# Mutating a nanobody against the bacterial UPF0310 protein BCR24_00205

Target sequence: MNYWIGVASKDHVELGVAGGFCQLCHGKSAPLNKMKVGDWLIYYAPKLSLQTREACQEFIAIGQVLPGDTYSFEMAPGFVPFRKDIAFLKNIRSVPLRIVSEFPLWQKYRSRLRFGHFQIPKELFEFIASSMKQSD

Starting nanobody: QVQLQESGGGLVQAGGSLRLSCAASGSIVSSDGMGWYRQAPGKQRELVAAISTSGFTLYANSVKGRFTISRDNAANTVYLQMNSLKPEDTAVYYCNVALVEDSGRPGRYWGQGTQVTVSS

Computed backbone of the complex, before any changes:
């Protein structure tokens, strides 16, 4: 139904892919509550981890929102981010930002990456998703 | 429909080891992560370990260093090697996968559970 981009470091995205969940905007519940069952999420990773300066700048995961309410999970003492369950597709490949930037519609949305979570039109989603589903 | 079959639970003394297996059948081709949750009496179900098809792993802090998750993608099977077991590891262990079925129905699927009991 709706299509979303979320922003997180690659290492955090990989944890979510393994566990079947997403965390957004430093663990806030509000962005998760905007997504409905069956919505699509594409993860963009600007960096490899929060603790490194190494760039990633790739769209690295894609999945569909599962049934279930937003829930909290204690990751560490005093750090209790919210999560939402996602069924991530397997056998996708990462797509560099430069490839997505060649699509003219991207220019309208690129500045929203700094917000960490935003809705995109179906046409932009399909361009990114088709690029991620291509084999070598 | 998706079916998950756990095995390998049992009674073991503290310090011992067990190996859990979970075989998945049905339409799980569209799903990436598989893993293990556990639920002790009177407690909420908690994530223990999970693994992606690419081999990235996630562990609960309470089991890190003692438990190892691994995966055979060709067999759609996930393993949990549990070493240095403690009485607090006593729980029902559930295999889990998050997927969208061929019917288009999204869901998180659970096995029947296997009991692990660690005696002191």
């Amino acid at each position: 139904m709706n299509y979303w981009i979320g922003v997180a470091s690659k290492d955090h995205v990989e944890l979510g892919v393994a566990g079947g969940f997403c965390q957004l905007c430093h663990g806030k519940s509000a962005p998760l509550n905007k997504m409905k069952v069956g919505d699509w999420l594409i993860y963009y990773a600007p960096k490899l981890s929060l603790q490194t300066r190494e760039a990633c700048q790739e769209f690295i995961a894609i999945g569909q929102v599962l049934p279930g309410d937003t829930y909290s999970f204690e990751m560490a003492p005093g750090f209790v981010p919210f999560r939402k369950d996602i069924a991530f597709l397997k056998n996708i490949r990462s797509v560099p930002l430069r490839i997505v930037s060649e699509f003219p519609l991207w220019q309208k949305y690129r500045s929203r990456l700094r917000f960490g979570h935003f809705q995109i039109p179906k046409e932009l989603f399909e361009f990114i998703a088709s690029s991620m589903k291509q084999s070598d | 429909q998706v079916q998950l079959q756990e095995s390998g639970g049992g009674l073991v003394q503290a310090g011992g080891s067990l190996r859990l297996s979970c075989a998945a059948s049905g339409s799980i081709v569209s799903s990436d992560g598989m893993g293990w949750y556990r639920q002790a009496p009177g407690k909420q179900r908690e994530l223990v370990a999970a693994i992606s098809t690419s081999g990235f792993t996630l562990y609960a802090n309470s089991v890190k260093g003692r438990f190892t998750i691994s995966r055979d993608n060709a067999a759609n099977t996930v393993y949990l090697q549990m070493n240095s077991l403690k009485p607090e590891d006593t729980a029902v262990y559930y295999c889990n996968v998050a997927l969208v079925e061929d019917s288009g129905r999204p869901g998180r699927y659970w096995g029947q559970g296997t009991q692990v009991t660690v005696s002191s």

The site spans a target helix (Glu14 to Gly19), the adjoining Gly20 and Phe21, and two strand-and-loop stretches, Gln64 to Pro67 and Asp85 to Lys90. Numbering is sequential along each chain, and residues belong to the binder unless marked as the target's.

Nothing here is measured in a laboratory: structures and outcomes are all computed predictions. Each design mutates the incumbent, the best design so far, and its mutations carry forward only if it replaces that incumbent.

## Design 1

Problem: How would you rate leucine in place of Ser30, serine in place of Gly33, asparagine in place of Ser52 and isoleucine in place of Pro106?

Solution: Very harmful, most likely. Gly33 and Ser52 originally border target Ala18, and Pro106 rests on target Pro67. The mutant cannot be placed reliably, perhaps because larger side chains crowd the helix.

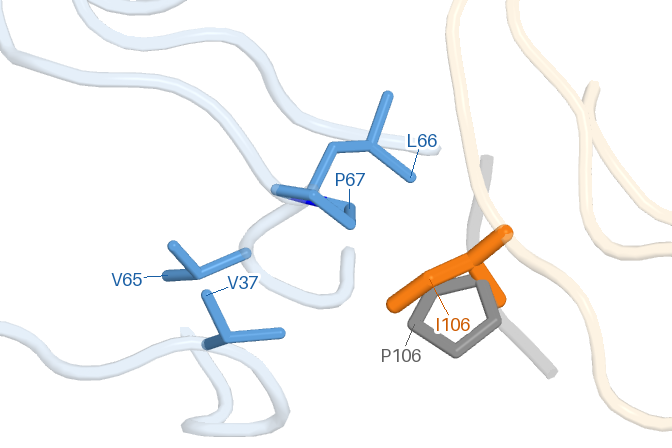
Isoleucine (orange) in place of Pro106 (gray), with target Leu66 and Pro67 (blue). Only one of the repeated predictions is pictured each time, with dashes for its possible hydrogen bonds; the text counts only contacts that most of the models share.

## Design 2

Problem: Do aspartate in place of Ala50 and valine in place of Phe56 leave binding intact?

Solution: No, predicted binding is badly impaired. In the incumbent, Ala50 meets target Ala18 and Phe56 meets target Glu14. No dependable pose emerges; burying a charge against alanine's methyl group may be costly.

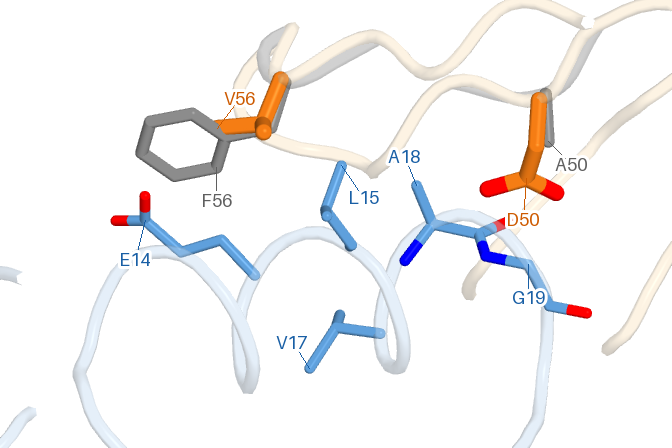
Aspartate and valine in place of Ala50 and Phe56, on the incumbent's pose, with target Glu14 and Ala18.

## Design 3

Problem: What is the expected effect of proline in place of Leu99 and phenylalanine in place of Pro106?

Solution: They are expected to diminish binding greatly. Phe106 keeps the contact with target Pro67 and adds target Gln64 and Leu66, while position 99 stays marginal. The contacts do not explain the loss, though moving a proline may strain the CDR3 loop.

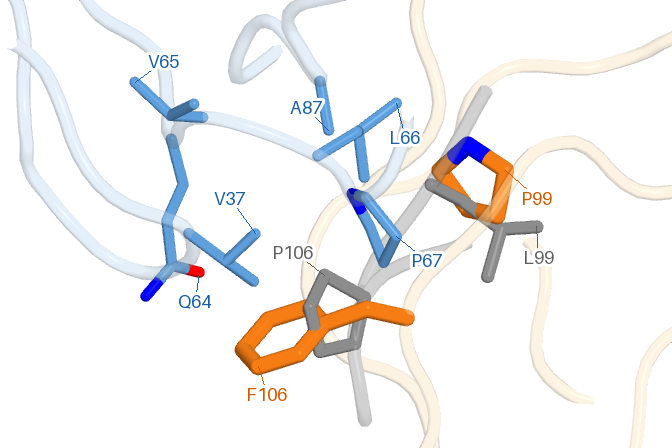
Proline and phenylalanine in place of Leu99 and Pro106, with target Gln64, Leu66 and Pro67.

## Design 4

Problem: With tryptophan in place of Ser30, tyrosine in place of Asp32, phenylalanine in place of Leu99 and asparagine in place of Arg108, should binding worsen?

Solution: Yes, it is predicted to be far worse, and the pose is uncertain. The original Arg108 forms a salt bridge with target Asp85 and hydrogen-bonds to the backbone of target Gly19 and Gly20. Short, neutral asparagine probably cannot substitute.

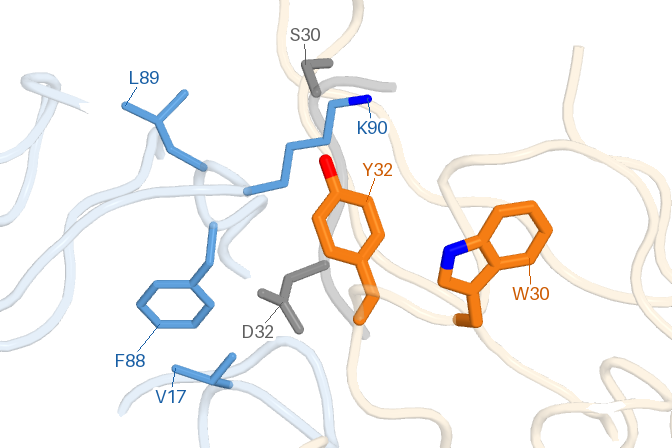
Tryptophan and tyrosine in place of Ser30 and Asp32, with target Phe88 and Lys90.

## Design 5

Problem: Should we avoid combining lysine in place of Asp32, isoleucine in place of both Phe56 and Leu58, and leucine in place of Pro106?

Solution: Yes, predicted binding drops steeply. Asp32 starts against target Val17, Phe88 and Lys90, so a lysine might meet charge repulsion. With four mutations and no trustworthy pose, the cause stays open.

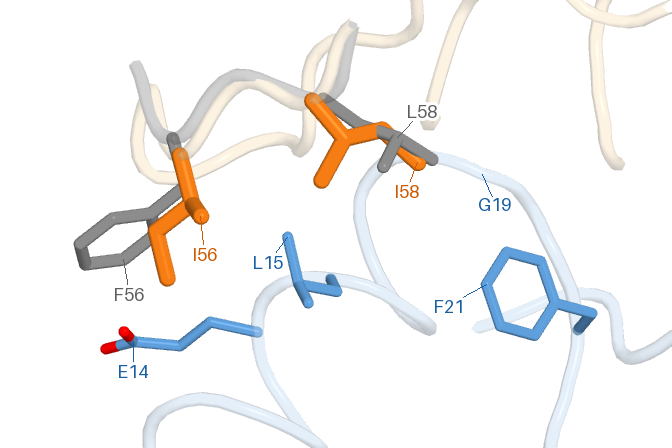
Isoleucines in place of Phe56 and Leu58, on the incumbent's pose, with target Glu14, Leu15 and Phe21.

## Design 6

Problem: How would you rate arginine in place of Ser31 and tyrosine in place of Arg108?

Solution: Most likely very harmful. Ser31 only grazes the target, whereas Arg108 pairs with target Asp85. The pose is unresolved, plausibly because tyrosine cannot form that salt bridge.

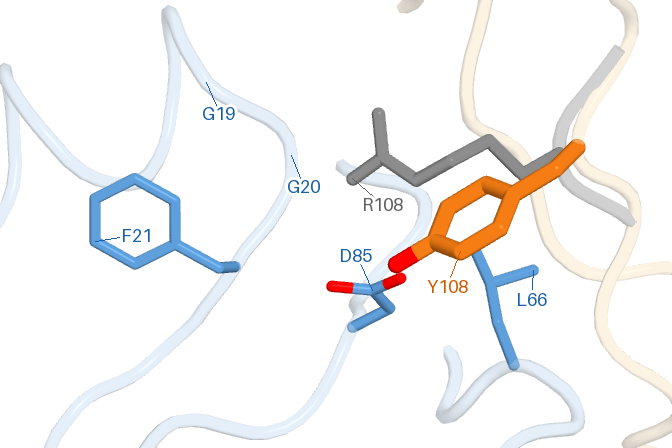
Tyrosine in place of Arg108, on the incumbent's pose, with target Gly20 and Asp85.

## Design 7

Problem: Does binding survive isoleucine in place of Leu58 and glycine in place of Ala98?

Solution: It is predicted to suffer severely, with no clear placement. Leu58 normally nestles against target Leu15 and Phe21. Isoleucine branches nearer the backbone and may fit poorly, while glycine may loosen CDR3.

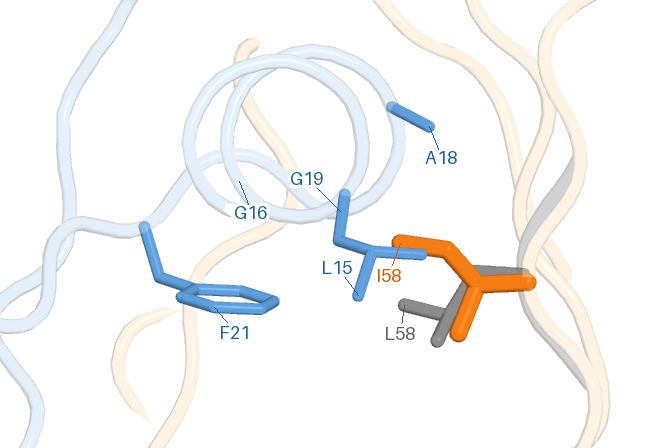
Isoleucine in place of Leu58, on the incumbent's pose, with target Leu15 and Phe21.

## Design 8

Problem: What do you expect from serine in place of Gly33, leucine in place of both Ser52 and Thr57, and isoleucine in place of Thr53?

Solution: Expect much weaker binding. The incumbent's Ser52 touches target Ala18, and Thr53 touches target Lys90. Extra bulk at 33 or 52, beside the helix, could explain why no convincing pose appears.

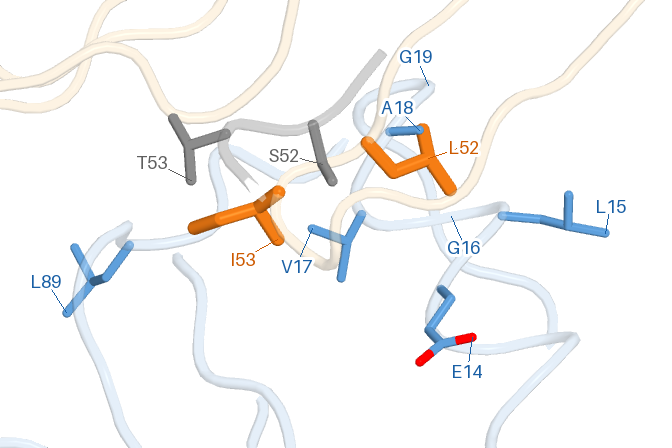
Leucine and isoleucine in place of Ser52 and Thr53, on the incumbent's pose, with target Ala18 and Leu89.

## Design 9

Problem: Should a design with arginine in place of Gly33 and valine in place of Ile51 bind worse than the incumbent?

Solution: Yes, far worse by prediction. Both original residues skim the target helix. Arg33 now reaches target Gly19 and salt-bridges to target Asp85, while Val51 holds no contact. The pose shifts, however, and Asp32 loses its backbone hydrogen bond to target Phe88. New charge pairs apparently do not repay the displacement.

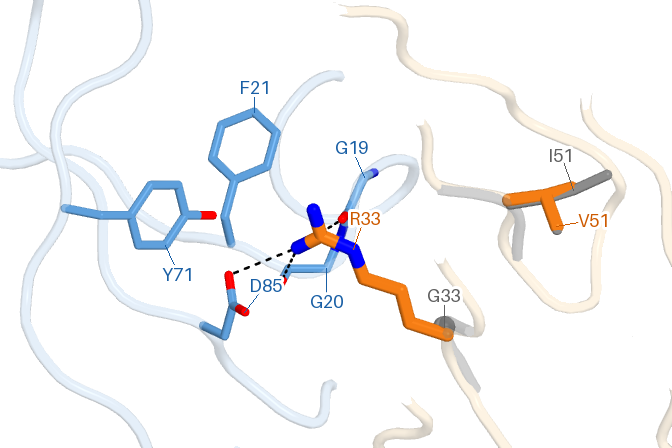
Arginine and valine in place of Gly33 and Ile51, with the incumbent overlaid on the new pose, and target Gly19 and Asp85.

## Design 10

Problem: Should we avoid combining threonine in place of Ser31, glutamine in place of Ala50, leucine in place of Phe56 and asparagine in place of Leu99?

Solution: Yes, modelled binding falls sharply and the pose becomes doubtful. Ser31 and Leu99 make little contact to begin with. One suspect is glutamine, which may not fit where Ala50 meets target Ala18.

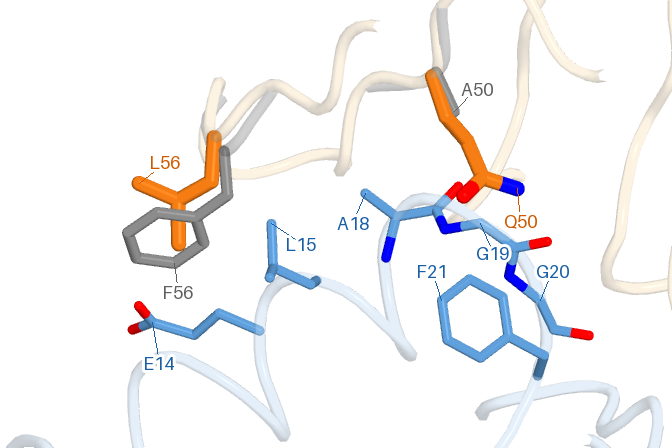
Glutamine and leucine in place of Ala50 and Phe56, on the incumbent's pose, with target Glu14 and Ala18.

## Design 11

Problem: How would you rate valine in place of Ile51, glycine in place of Ser52, tyrosine in place of Phe56 and valine in place of Arg108?

Solution: Probably very damaging, with no reliable pose. Valine cannot reproduce Arg108's polar bonds, although altered packing against target Ala18 and Glu14 may also matter.

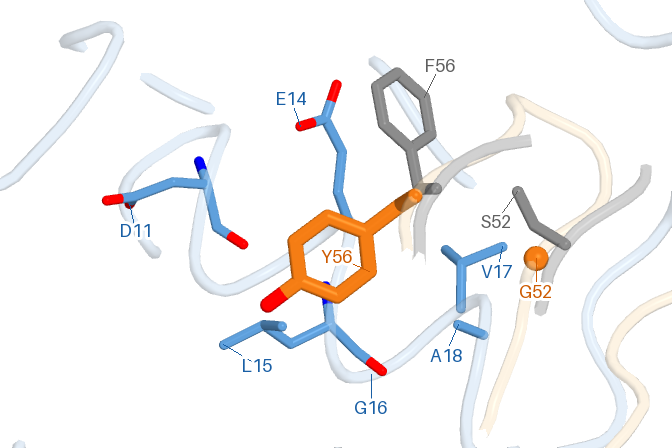
Glycine and tyrosine in place of Ser52 and Phe56, on the incumbent's pose, with target Glu14 and Ala18.

## Design 12

Problem: Is binding intact with lysine in place of both Ser31 and Ala50, asparagine in place of Asp32 and leucine in place of Ala98?

Solution: No, computed binding is greatly impaired, and the placement is unclear. Ala50 originally abuts target Ala18, and Ala98 brushes target Gly20 and Ala87. Neither spot may have room for a large residue.

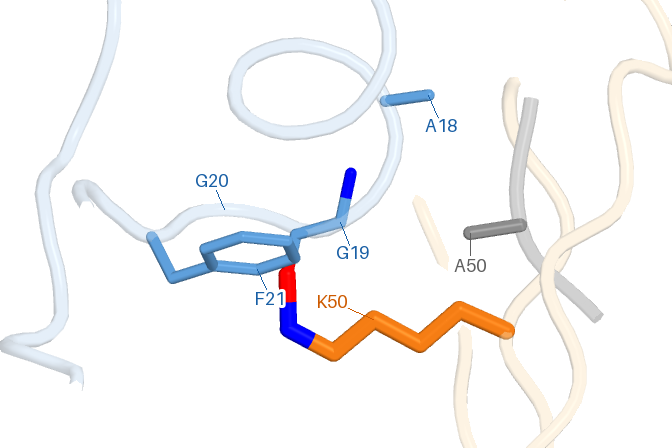
Lysine in place of Ala50, with target Ala18 to Phe21.

## Design 13

Problem: What is the expected effect of alanine in place of Ser52, isoleucine in place of both Thr53 and Val100, and leucine in place of Phe56?

Solution: They are expected to enhance binding, and this design becomes the incumbent. Whereas Val100 touches target Gln64, Ile100 lies against target Trp40, Ala87, Phe88 and Leu89, a hydrophobic patch suited to its larger side chain. It also gains a backbone hydrogen bond to target Phe88 as Asp32 loses its own.

Position 52 moves from target Ala18 to Glu14, Leu56 adds target Asp11, and Ile53 gives up target Lys90. The unchanged Ser54 now hydrogen-bonds to target Glu14. No mutation can be credited alone. Ile53 and Leu56 also appear in designs 8 and 10 respectively, so a poor combination need not condemn each member.

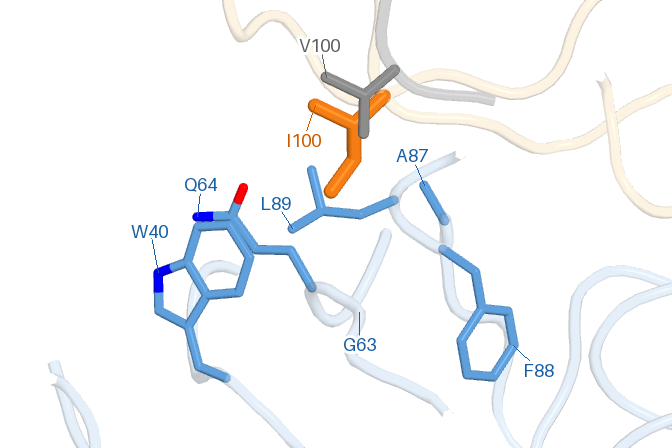
Isoleucine in place of Val100, with the earlier binder overlaid on the new pose, and target Trp40, Phe88 and Leu89.

## Design 14

Problem: Should histidine in place of Ser30 and isoleucine in place of Asp32 make binding worse?

Solution: No, it is predicted to improve, and both mutations carry forward. Asp32, by now resting only on target Val17, gives way to an isoleucine that also covers target Phe88 and Lys90. A nonpolar residue plausibly suits these surfaces, including lysine's hydrocarbon stem. His30 forfeits serine's hydrogen bond to target Asn91, while Ala98 gains a backbone one to target Phe88. The two mutations' shares cannot be separated.

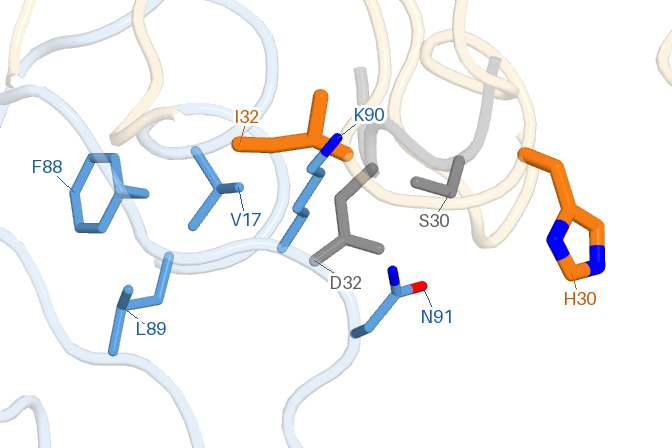
Histidine and isoleucine in place of Ser30 and Asp32, with target Val17, Phe88, Lys90 and Asn91.

## Design 15

Problem: Should we avoid combining isoleucine in place of Leu58, leucine in place of Ile100, methionine in place of Gly104 and glycine in place of Pro106?

Solution: Yes, predicted binding plunges. Position 58 loses target Phe21, and position 100 loses packing against target Gly63 and Phe88 while keeping its backbone bond. Gly106 only skims target Gln64, where proline rested, and Met104 finds no stable partner. Shape seems to matter as well as hydrophobicity.

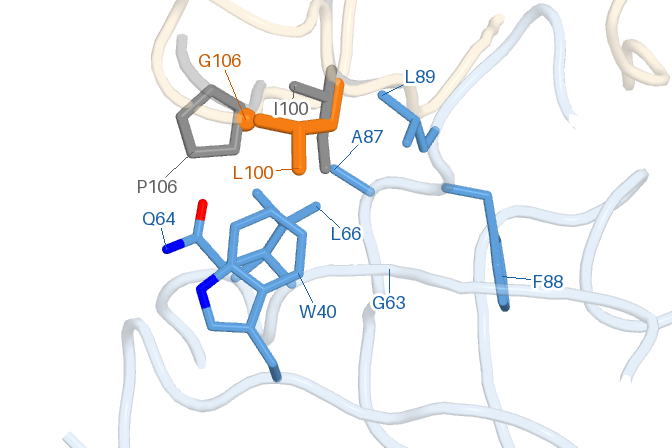
Leucine and glycine in place of Ile100 and Pro106, with target Trp40, Gln64 and Phe88.

## Design 16

Problem: How would you rate valine in place of Leu58 and phenylalanine in place of Arg108?

Solution: Very harmful, most likely, and the pose is unsettled. Valine may be too short to span target Leu15 and Phe21, and phenylalanine offers no charge to target Asp85.

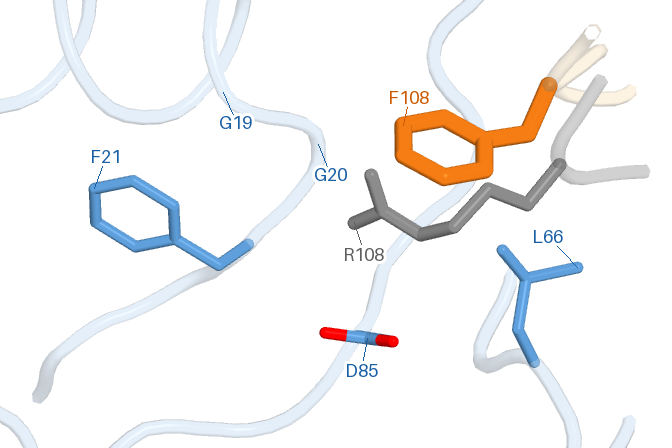
Phenylalanine in place of Arg108, on the incumbent's pose, with target Gly20 and Asp85.

## Design 17

Problem: Do tryptophan in place of Gly33, tyrosine in place of Met34, serine in place of Ile100 and asparagine in place of Arg108 leave binding intact?

Solution: No, predicted binding is far weaker, without a credible pose. Tryptophan may crowd target Ala18, serine probably sacrifices the packing around target Trp40, and asparagine cannot keep the salt bridge.

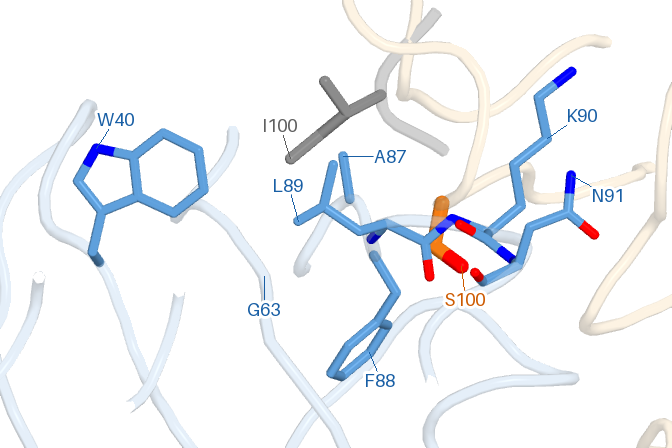
Serine in place of Ile100, on the incumbent's pose, with target Trp40, Phe88 and Leu89.

## What this target wants

Design 14 is the best overall and is predicted to bind far better than the start. It carries His30, Ile32, Ala52, Ile53, Leu56 and Ile100.

Final sequence: QVQLQESGGGLVQAGGSLRLSCAASGSIVHSIGMGWYRQAPGKQRELVAAIAISGLTLYANSVKGRFTISRDNAANTVYLQMNSLKPEDTAVYYCNVALIEDSGRPGRYWGQGTQVTVSS

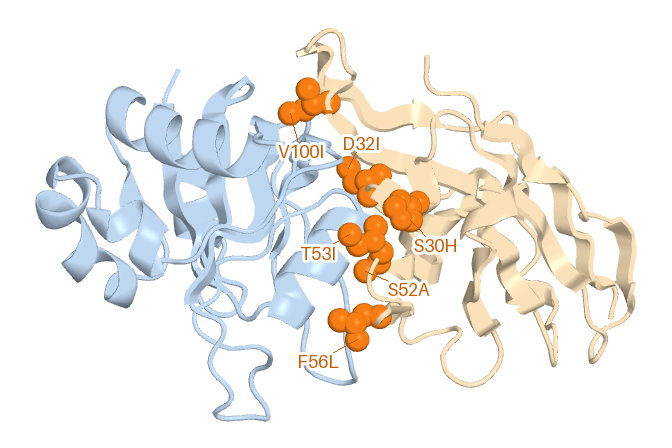
The final complex, with the target pale blue, the binder pale orange and the mutated side chains as orange spheres.

The predictions favor hydrophobic side chains around target Phe88, here Ile32 and Ile100, with backbone hydrogen bonds from positions 98 and 100. Along the target helix, they favor small residues at 33, 50 and 52, a hydrogen-bonding Ser54, and leucines at 56 and 58, the latter reaching target Phe21. Charge pairs join Arg108 to target Asp85 and Asp102 to target Lys90, while framework Leu47 and Ala60 meet target Phe73.

The predictions disfavor enlarging Gly33 or Ala50, putting isoleucine or valine in place of Leu58, and replacing Arg108. Every design that does so fares far worse, but each carries other mutations too, so these rules remain inferences.